Biochemist: A lone tryptophan sits in the helical part of this site, on a UPF0033 domain-containing protein from Gammaproteobacteria. Its designed partner is a 78-residue minibinder.

The target reads: MEELDTRHLLCPMPVIKLQKRMELLTPTDRIRVRATDPGVLHDIPAWCRIHGHQVMNVVELEEEILIDVEYGGADK

The starting binder reads: GESMAQKERRFSRYQRAVEREADAAVRRLLGPRASEEQVQELLAIGRVILAERFFAKEPIDSPEEFKRAWIEIMRALR

A model of the two together, with the target as the first chain:
């Protein structure tokens, strides 16, 4: 599973980096986003909804947030 | 031209300039019974759409244009 480090970036930059990386992926591929700005908790799900991707998991740790996204998973 | 780092800082300045108005506009659009989750969801949708336009080489070259784009996006999201 791909990992994308967006720690210390303010919104909307984690979403913009995710968007660019997702252009290299294909259906069913998954990516783990590491982030520190809590805005990703709303921005990434919103972006996934707009583009037909699925949020697979959200984990809020003490110093970072992990969000797993699947390319094109919204129909399952 | 403008570097990616400079463009990120400019987006941040514009976003801060409209932040209070965007929040107020979303709350007015959703009405007094909207939950905080509903407000944050709509703000996030608007922010994401605007960021995609801004970073996709569309010329948004002033805080005023950024604000107008925000308002247009909100009106489209009924």
């Amino acid at each position: 599973m791909e990992e994308l480090d967006t720690r210390h970036l303010l919104c909307p930059m984690p979403v913009i980096k995710l968007q660019k990386r997702m252009e290299l992926l294909t259906p069913t591929d998954r990516i783990r986003v590491r982030a520190t700005d809590p805005g990703v908790l709303h921005d990434i799900p919103a972006w996934c909804r707009i583009h037909g991707h699925q949020v697979m998991n959200v984990v809020e740790l003490e110093e970072e947030i992990l969000i797993d996204v699947e390319y094109g998973g919204a129909d399952k | 031209g403008e570097s990616m780092a400079q463009k990120e800082r400019r987006f941040s300045r514009y976003q801060r300039a409209v932040e209070r108005e965007a929040d107020a506009a979303v709350r007015r659009l959703l009405g007094p019974r909207a939950s905080e989750e509903q407000v944050q969801e709509l703000l996030a949708i608007g922010r994401v759409i605007l960021a995609e336009r801004f970073f996709a080489k569309e010329p948004i070259d002033s805080p005023e244009e950024f604000k107008r784009a925000w308002i247009e996006i909100m009106r489209a999201l009924r």

How do they meet?

Structural biologist: Every structure and every effect on binding here comes from computation rather than measurement. Binder helix 2 supplies most of the interface, with V48 and E52 meeting that tryptophan, target W47, and binder R47 forming a salt bridge with target D43. Helix 1 reaches target P12 and M13. Each round modifies the best design so far, the reference, and is judged against it.

Biochemist: What do I49Q and F55M do together?

Structural biologist: They are predicted to be deleterious, so the start remains the reference. Both lie in helix 2, where I49 rests against target I50 and F55 covers target M13 and I16. The variant has no reliable placement on the target. A flexible methionine may cover that hydrophobic patch less well than an aromatic ring, but either mutation could be responsible.

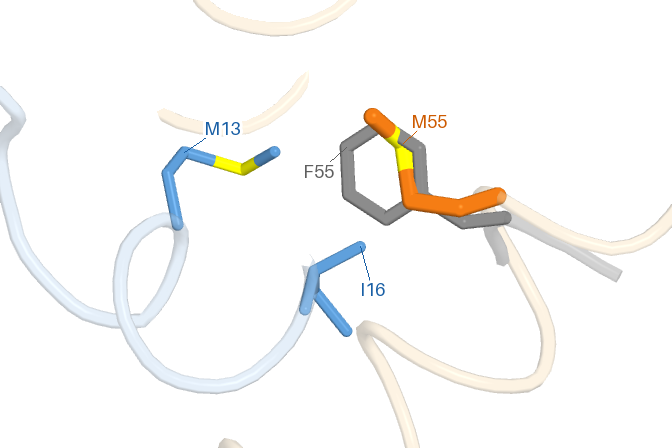
Binder F55M beside target M13 and I16, with the old side chain gray, the new one orange and target residues blue. Only one of the repeated predictions is pictured each time, with dashes for its possible hydrogen bonds; the discussion ignores those that don't recur across predictions.

Biochemist: And S12L, in helix 1?

Structural biologist: That is predicted to stabilize the complex, and it enters the reference. The serine has no consistent partner, whereas leucine reaches L10 in the target's loop. Binder R47 also gains packing against target P12. The likely benefit is that a larger, nonpolar side chain shields hydrophobic surface that serine leaves uncovered.

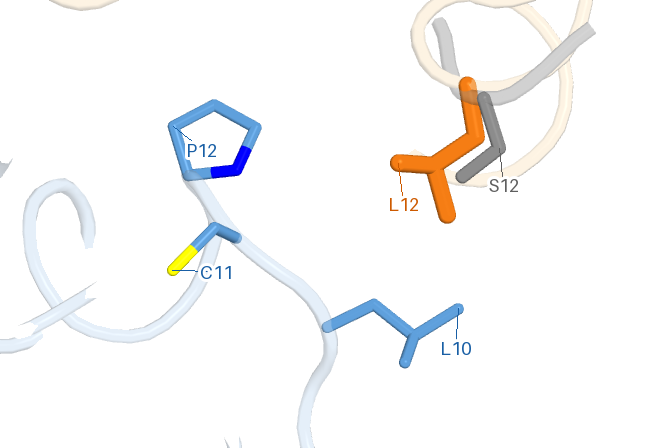
Binder S12L with target L10, C11 and P12.

Biochemist: How does Q40S fare with E52T?

Structural biologist: The pair is predicted to be strongly deleterious and is dropped. In the reference, binder Q40 lies against target H42, while E52 packs against target Q19 and H51 and hydrogen bonds to W47 and H51. No dependable arrangement emerges for the variant. Both replacements are polar, but they may be too short to reach those partners from helix 2.

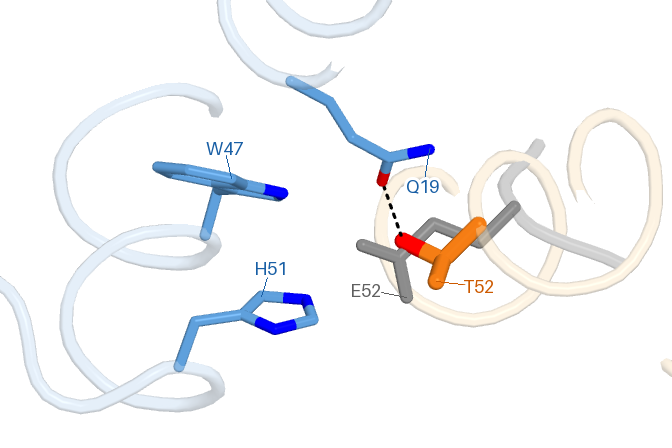
Binder E52T with target Q19, W47 and H51.

Biochemist: What about V26A with I49T?

Structural biologist: A large stabilization is predicted, and both are carried forward. The contacts don't explain it. Position 26, in helix 1, has no steady target contact with either side chain. T49 only grazes target I50, where isoleucine packs, and binder V48 loses its contact with I50 too. An effect on the binder's own helix packing is possible, but neither mutation can be credited alone.

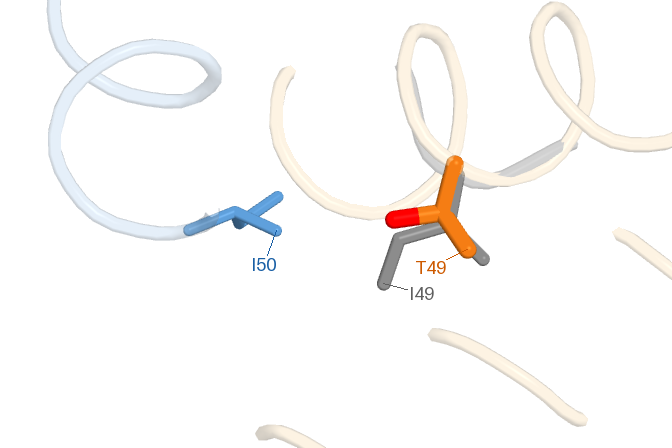
Binder I49T next to target I50.

Biochemist: Suppose L12Q is combined with A26V.

Structural biologist: That is predicted to destabilize the complex greatly, so L12 and A26 stay. Glutamine trades packing against target L10 for a hydrogen bond to the backbone of target C11. Meanwhile binder Q15 loses its own bond to that backbone, and binder A44 and R47 lose packing against target D43 and P12, respectively. This fits a hydrophobic preference at position 12, although the restored valine, still without a target partner, may share the blame.

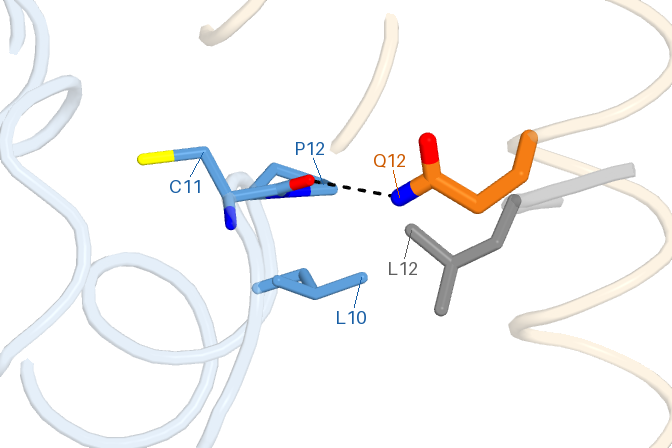
Binder L12Q alongside target L10, C11 and P12.

Biochemist: What happens with Q15L and E41A?

Structural biologist: They are predicted to be highly deleterious, and the reference stands. Leucine's side chain cannot make the hydrogen bond from Q15 to the target C11 backbone, and it merely brushes C11 and P12. In helix 2, alanine gives up the salt bridge between E41 and target R49. Two polar links disappear at once, so their separate costs are unknown.

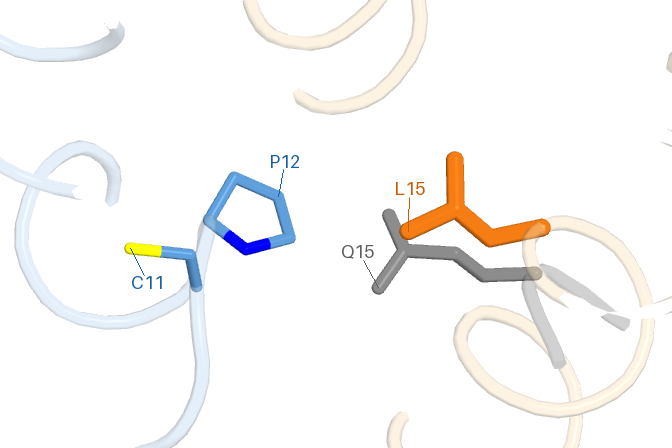
Binder Q15L near target C11 and P12.

Biochemist: And A22V alone?

Structural biologist: It is predicted to be about neutral, and the reference keeps alanine. Neither residue makes steady contact with the target from this helix 1 position, which suggests there is room for a little more bulk but nothing to gain from it.

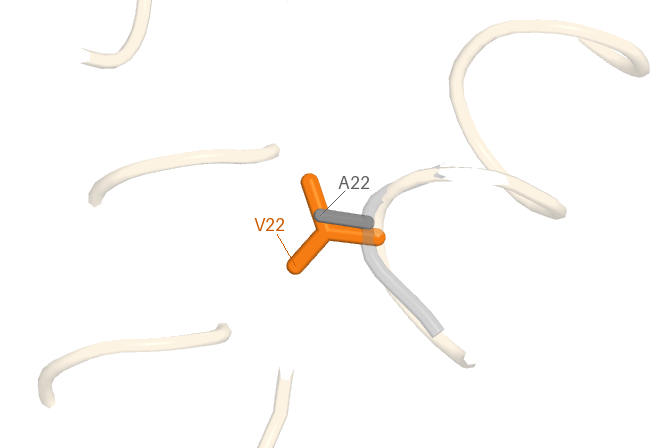
Binder A22V, with no target residue close enough to draw.

Biochemist: What does E8L do?

Structural biologist: Destabilization is predicted, so E8 stays. Both side chains lie against target M13, and binder M4 now joins in. Elsewhere, though, the hydrogen bonds from binder Q15 to target C11 and from binder E37 to target H42 vanish, as does A44's packing against target D43. Leucine looks a natural partner for methionine, but it may shift how the binder sits.

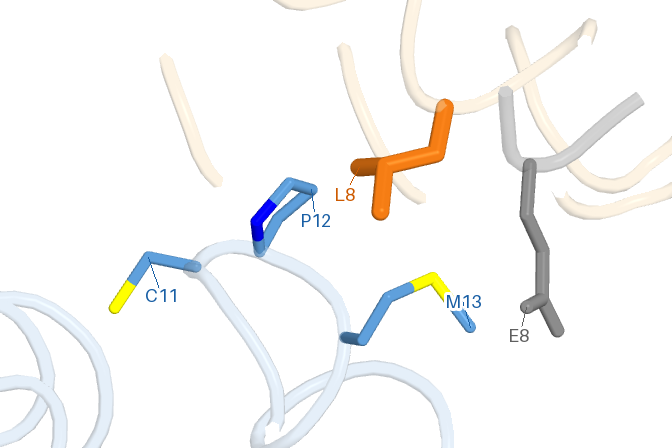
Binder E8L with target C11, P12 and M13.

Biochemist: How about K57G and L77A?

Structural biologist: Together they are predicted to be beneficial, and both join the reference. Position 57 is in a binder loop and 77 is in helix 3, and neither has a steady target contact before or after. The only contact change is that binder A44 stops packing against target D43, which leaves the gain unexplained.

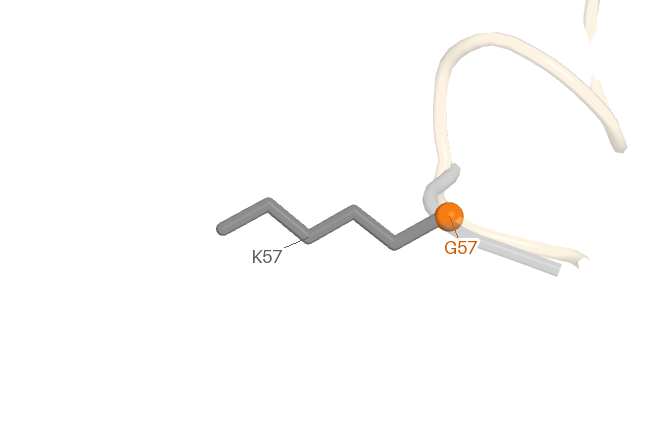
Binder K57G, with no target residue near enough to be shown.

Biochemist: Back in helix 2, what comes of E41M with A44E?

Structural biologist: The prediction is strongly deleterious, and neither is kept. In this reference, E41 only skims target H42, while A44 sits against it. The variant cannot be positioned with confidence. Glutamate at 44 might crowd the interface and bring a negative charge near target D43, though the methionine's part is unresolved.

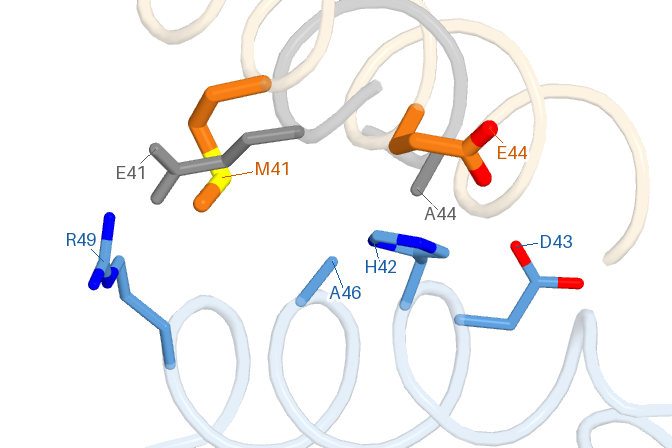
Binder A44E and E41M with target H42, D43, A46 and R49.

Biochemist: And E8W with V48H?

Structural biologist: They are predicted to destabilize the complex severely, leaving the reference unchanged. Binder E8 normally meets target M13, and V48 nestles among target V15, D43 and W47. The variant gives no trustworthy structure from which to read new contacts. A larger, polar histidine plausibly fits the valine's niche poorly, and tryptophan adds bulk of its own.

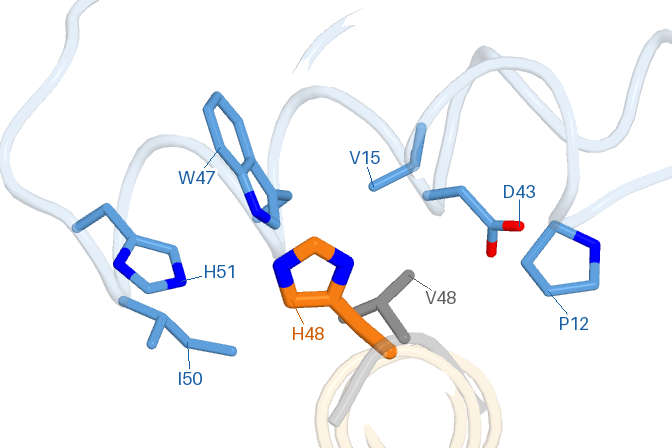
Binder V48H, laid onto the reference's pose, with target P12, V15, D43, W47, I50 and H51.

Biochemist: What is the result for E8I and E52L?

Structural biologist: This pair is predicted to be very deleterious and is set aside. I8 still meets target M13. L52 packs against target Q19 and W47, but cannot accept hydrogen bonds from the ring nitrogens of W47 and H51 as a carboxylate can. Binder F11, L12 and Q15 also lose their respective contacts with target M13, L10 and C11, so the cost may be spread across both helices.

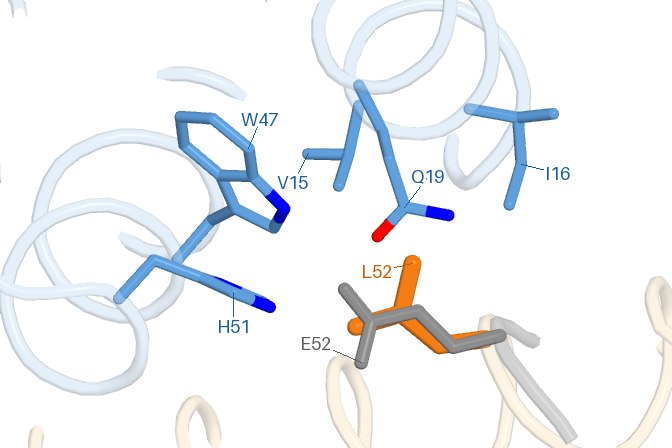
Binder E52L among target V15, I16, Q19, W47 and H51.

Biochemist: How does the binder respond to E41D plus R47A?

Structural biologist: A large destabilization is predicted, so the reference holds. Alanine removes binder R47's salt bridge with target D43 and hardly reaches target P12, and binder E37 loses its bond to target H42. D41 does form a salt bridge with target R49, and binder A44 regains target D43. Apparently those gains cannot replace an arginine that supplies both charge and packing, although this round doesn't isolate it.

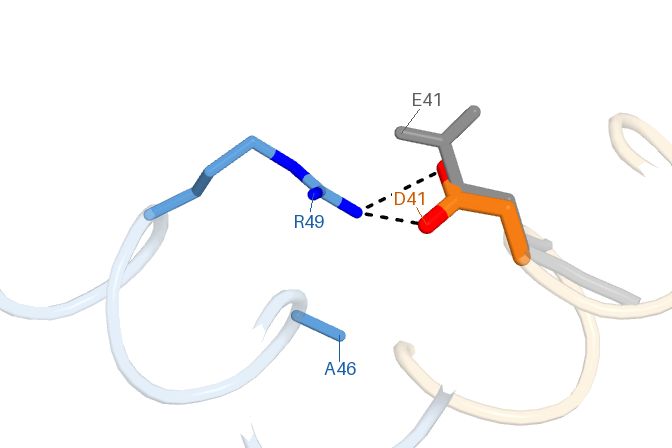
Binder E41D with target A46 and R49.

Biochemist: What about E8M and V48L?

Structural biologist: They are predicted to be sharply deleterious, and both are discarded. M8 keeps contact with target M13. L48 retains the valine's partners and adds target A46, while binder I45 picks up target I50. However, binder F11 leaves target M13, and Q15 and E37 lose their hydrogen bonds to the target. The larger leucine may nudge the binder out of position, but E8L alone loses those same bonds, so position 8 could contribute.

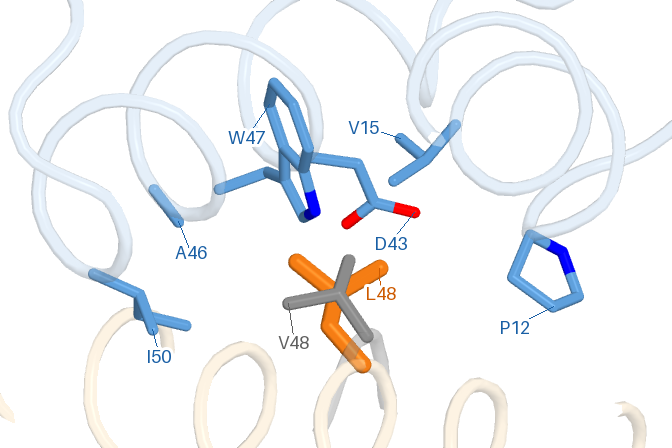
Binder V48L amid target P12, V15, D43, A46, W47 and I50.

Biochemist: And A44N together with E52L?

Structural biologist: The complex is predicted to be much less stable, and neither mutation is adopted. The variant's orientation is too uncertain to assign contacts. Asparagine needs more room than alanine beside target H42, and leucine again lacks the atoms to hydrogen bond with target W47 and H51. Either could account for the loss.

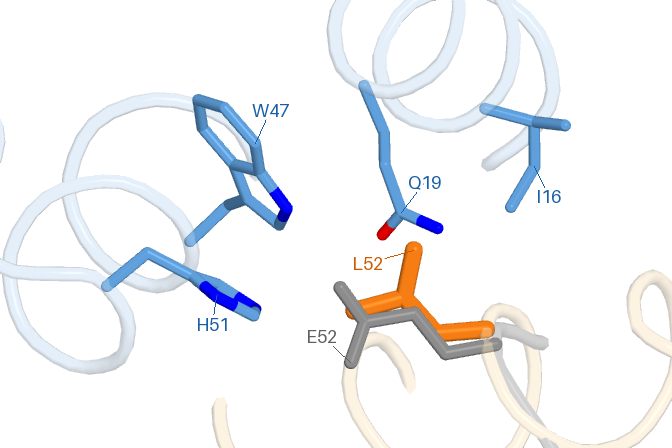
Binder E52L with target I16, Q19, W47 and H51.

Biochemist: What follows from R47N and V48N in the binder?

Structural biologist: They are predicted to be heavily deleterious, so the reference is retained. No convincing bound arrangement appears. Asparagine has neither arginine's reach nor its positive charge for target D43, and at 48 it puts an amide where valine offers nonpolar surface to target V15 and W47. Both mismatches may matter.

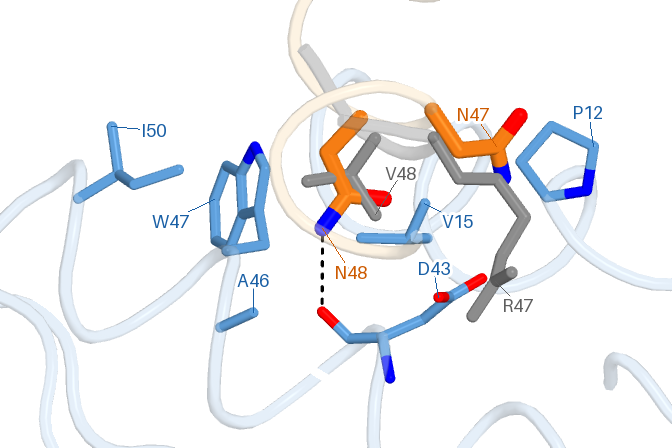
Binder R47N and V48N with target P12, V15, D43, A46, W47 and I50.

Biochemist: Which design ranks highest overall?

Structural biologist: The one carrying S12L, V26A, I49T, K57G and L77A. It is predicted to form a far more stable complex than the start, and its interface is modelled with confidence.

Its sequence is: GESMAQKERRFLRYQRAVEREADAAARRLLGPRASEEQVQELLAIGRVTLAERFFAGEPIDSPEEFKRAWIEIMRAAR

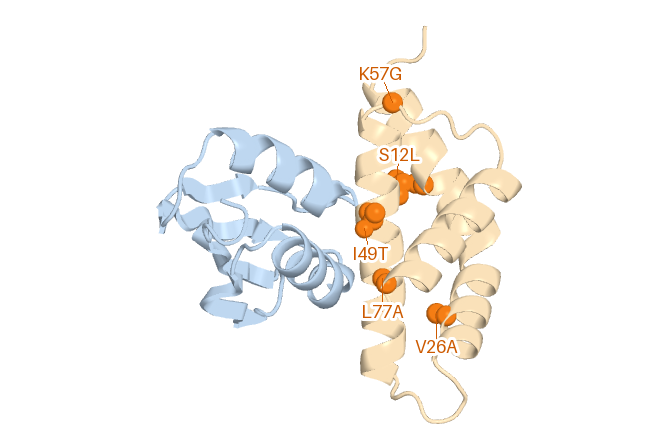
The whole final complex, with the target pale blue, the binder pale orange and side chains that differ from the start as orange spheres.

Biochemist: So what does this target want from a binder?

Structural biologist: Along helix 2, the predictions favor a small residue at 44 against target H42, arginine at 47 for target D43, a compact valine at 48 against target V15 and W47, glutamate at 52 to hydrogen bond with target W47 and H51, and phenylalanine at 55 over target M13 and I16. These preferences are inferred from paired mutations.

In helix 1, single mutations support leucine at 12 for target L10, and glutamate over leucine at 8. The best design also has F11 against target P12 and M13, and Q15 bonded to the target C11 backbone. The binder pairs A26 with T49 and G57 with A77 are favored for reasons the contacts don't reveal.

The predictions argue against enlarging binder positions 44 and 48, or removing the polar links made by 15, 47 and 52. An added contact can come with losses elsewhere, so each mutation is best judged across the whole interface.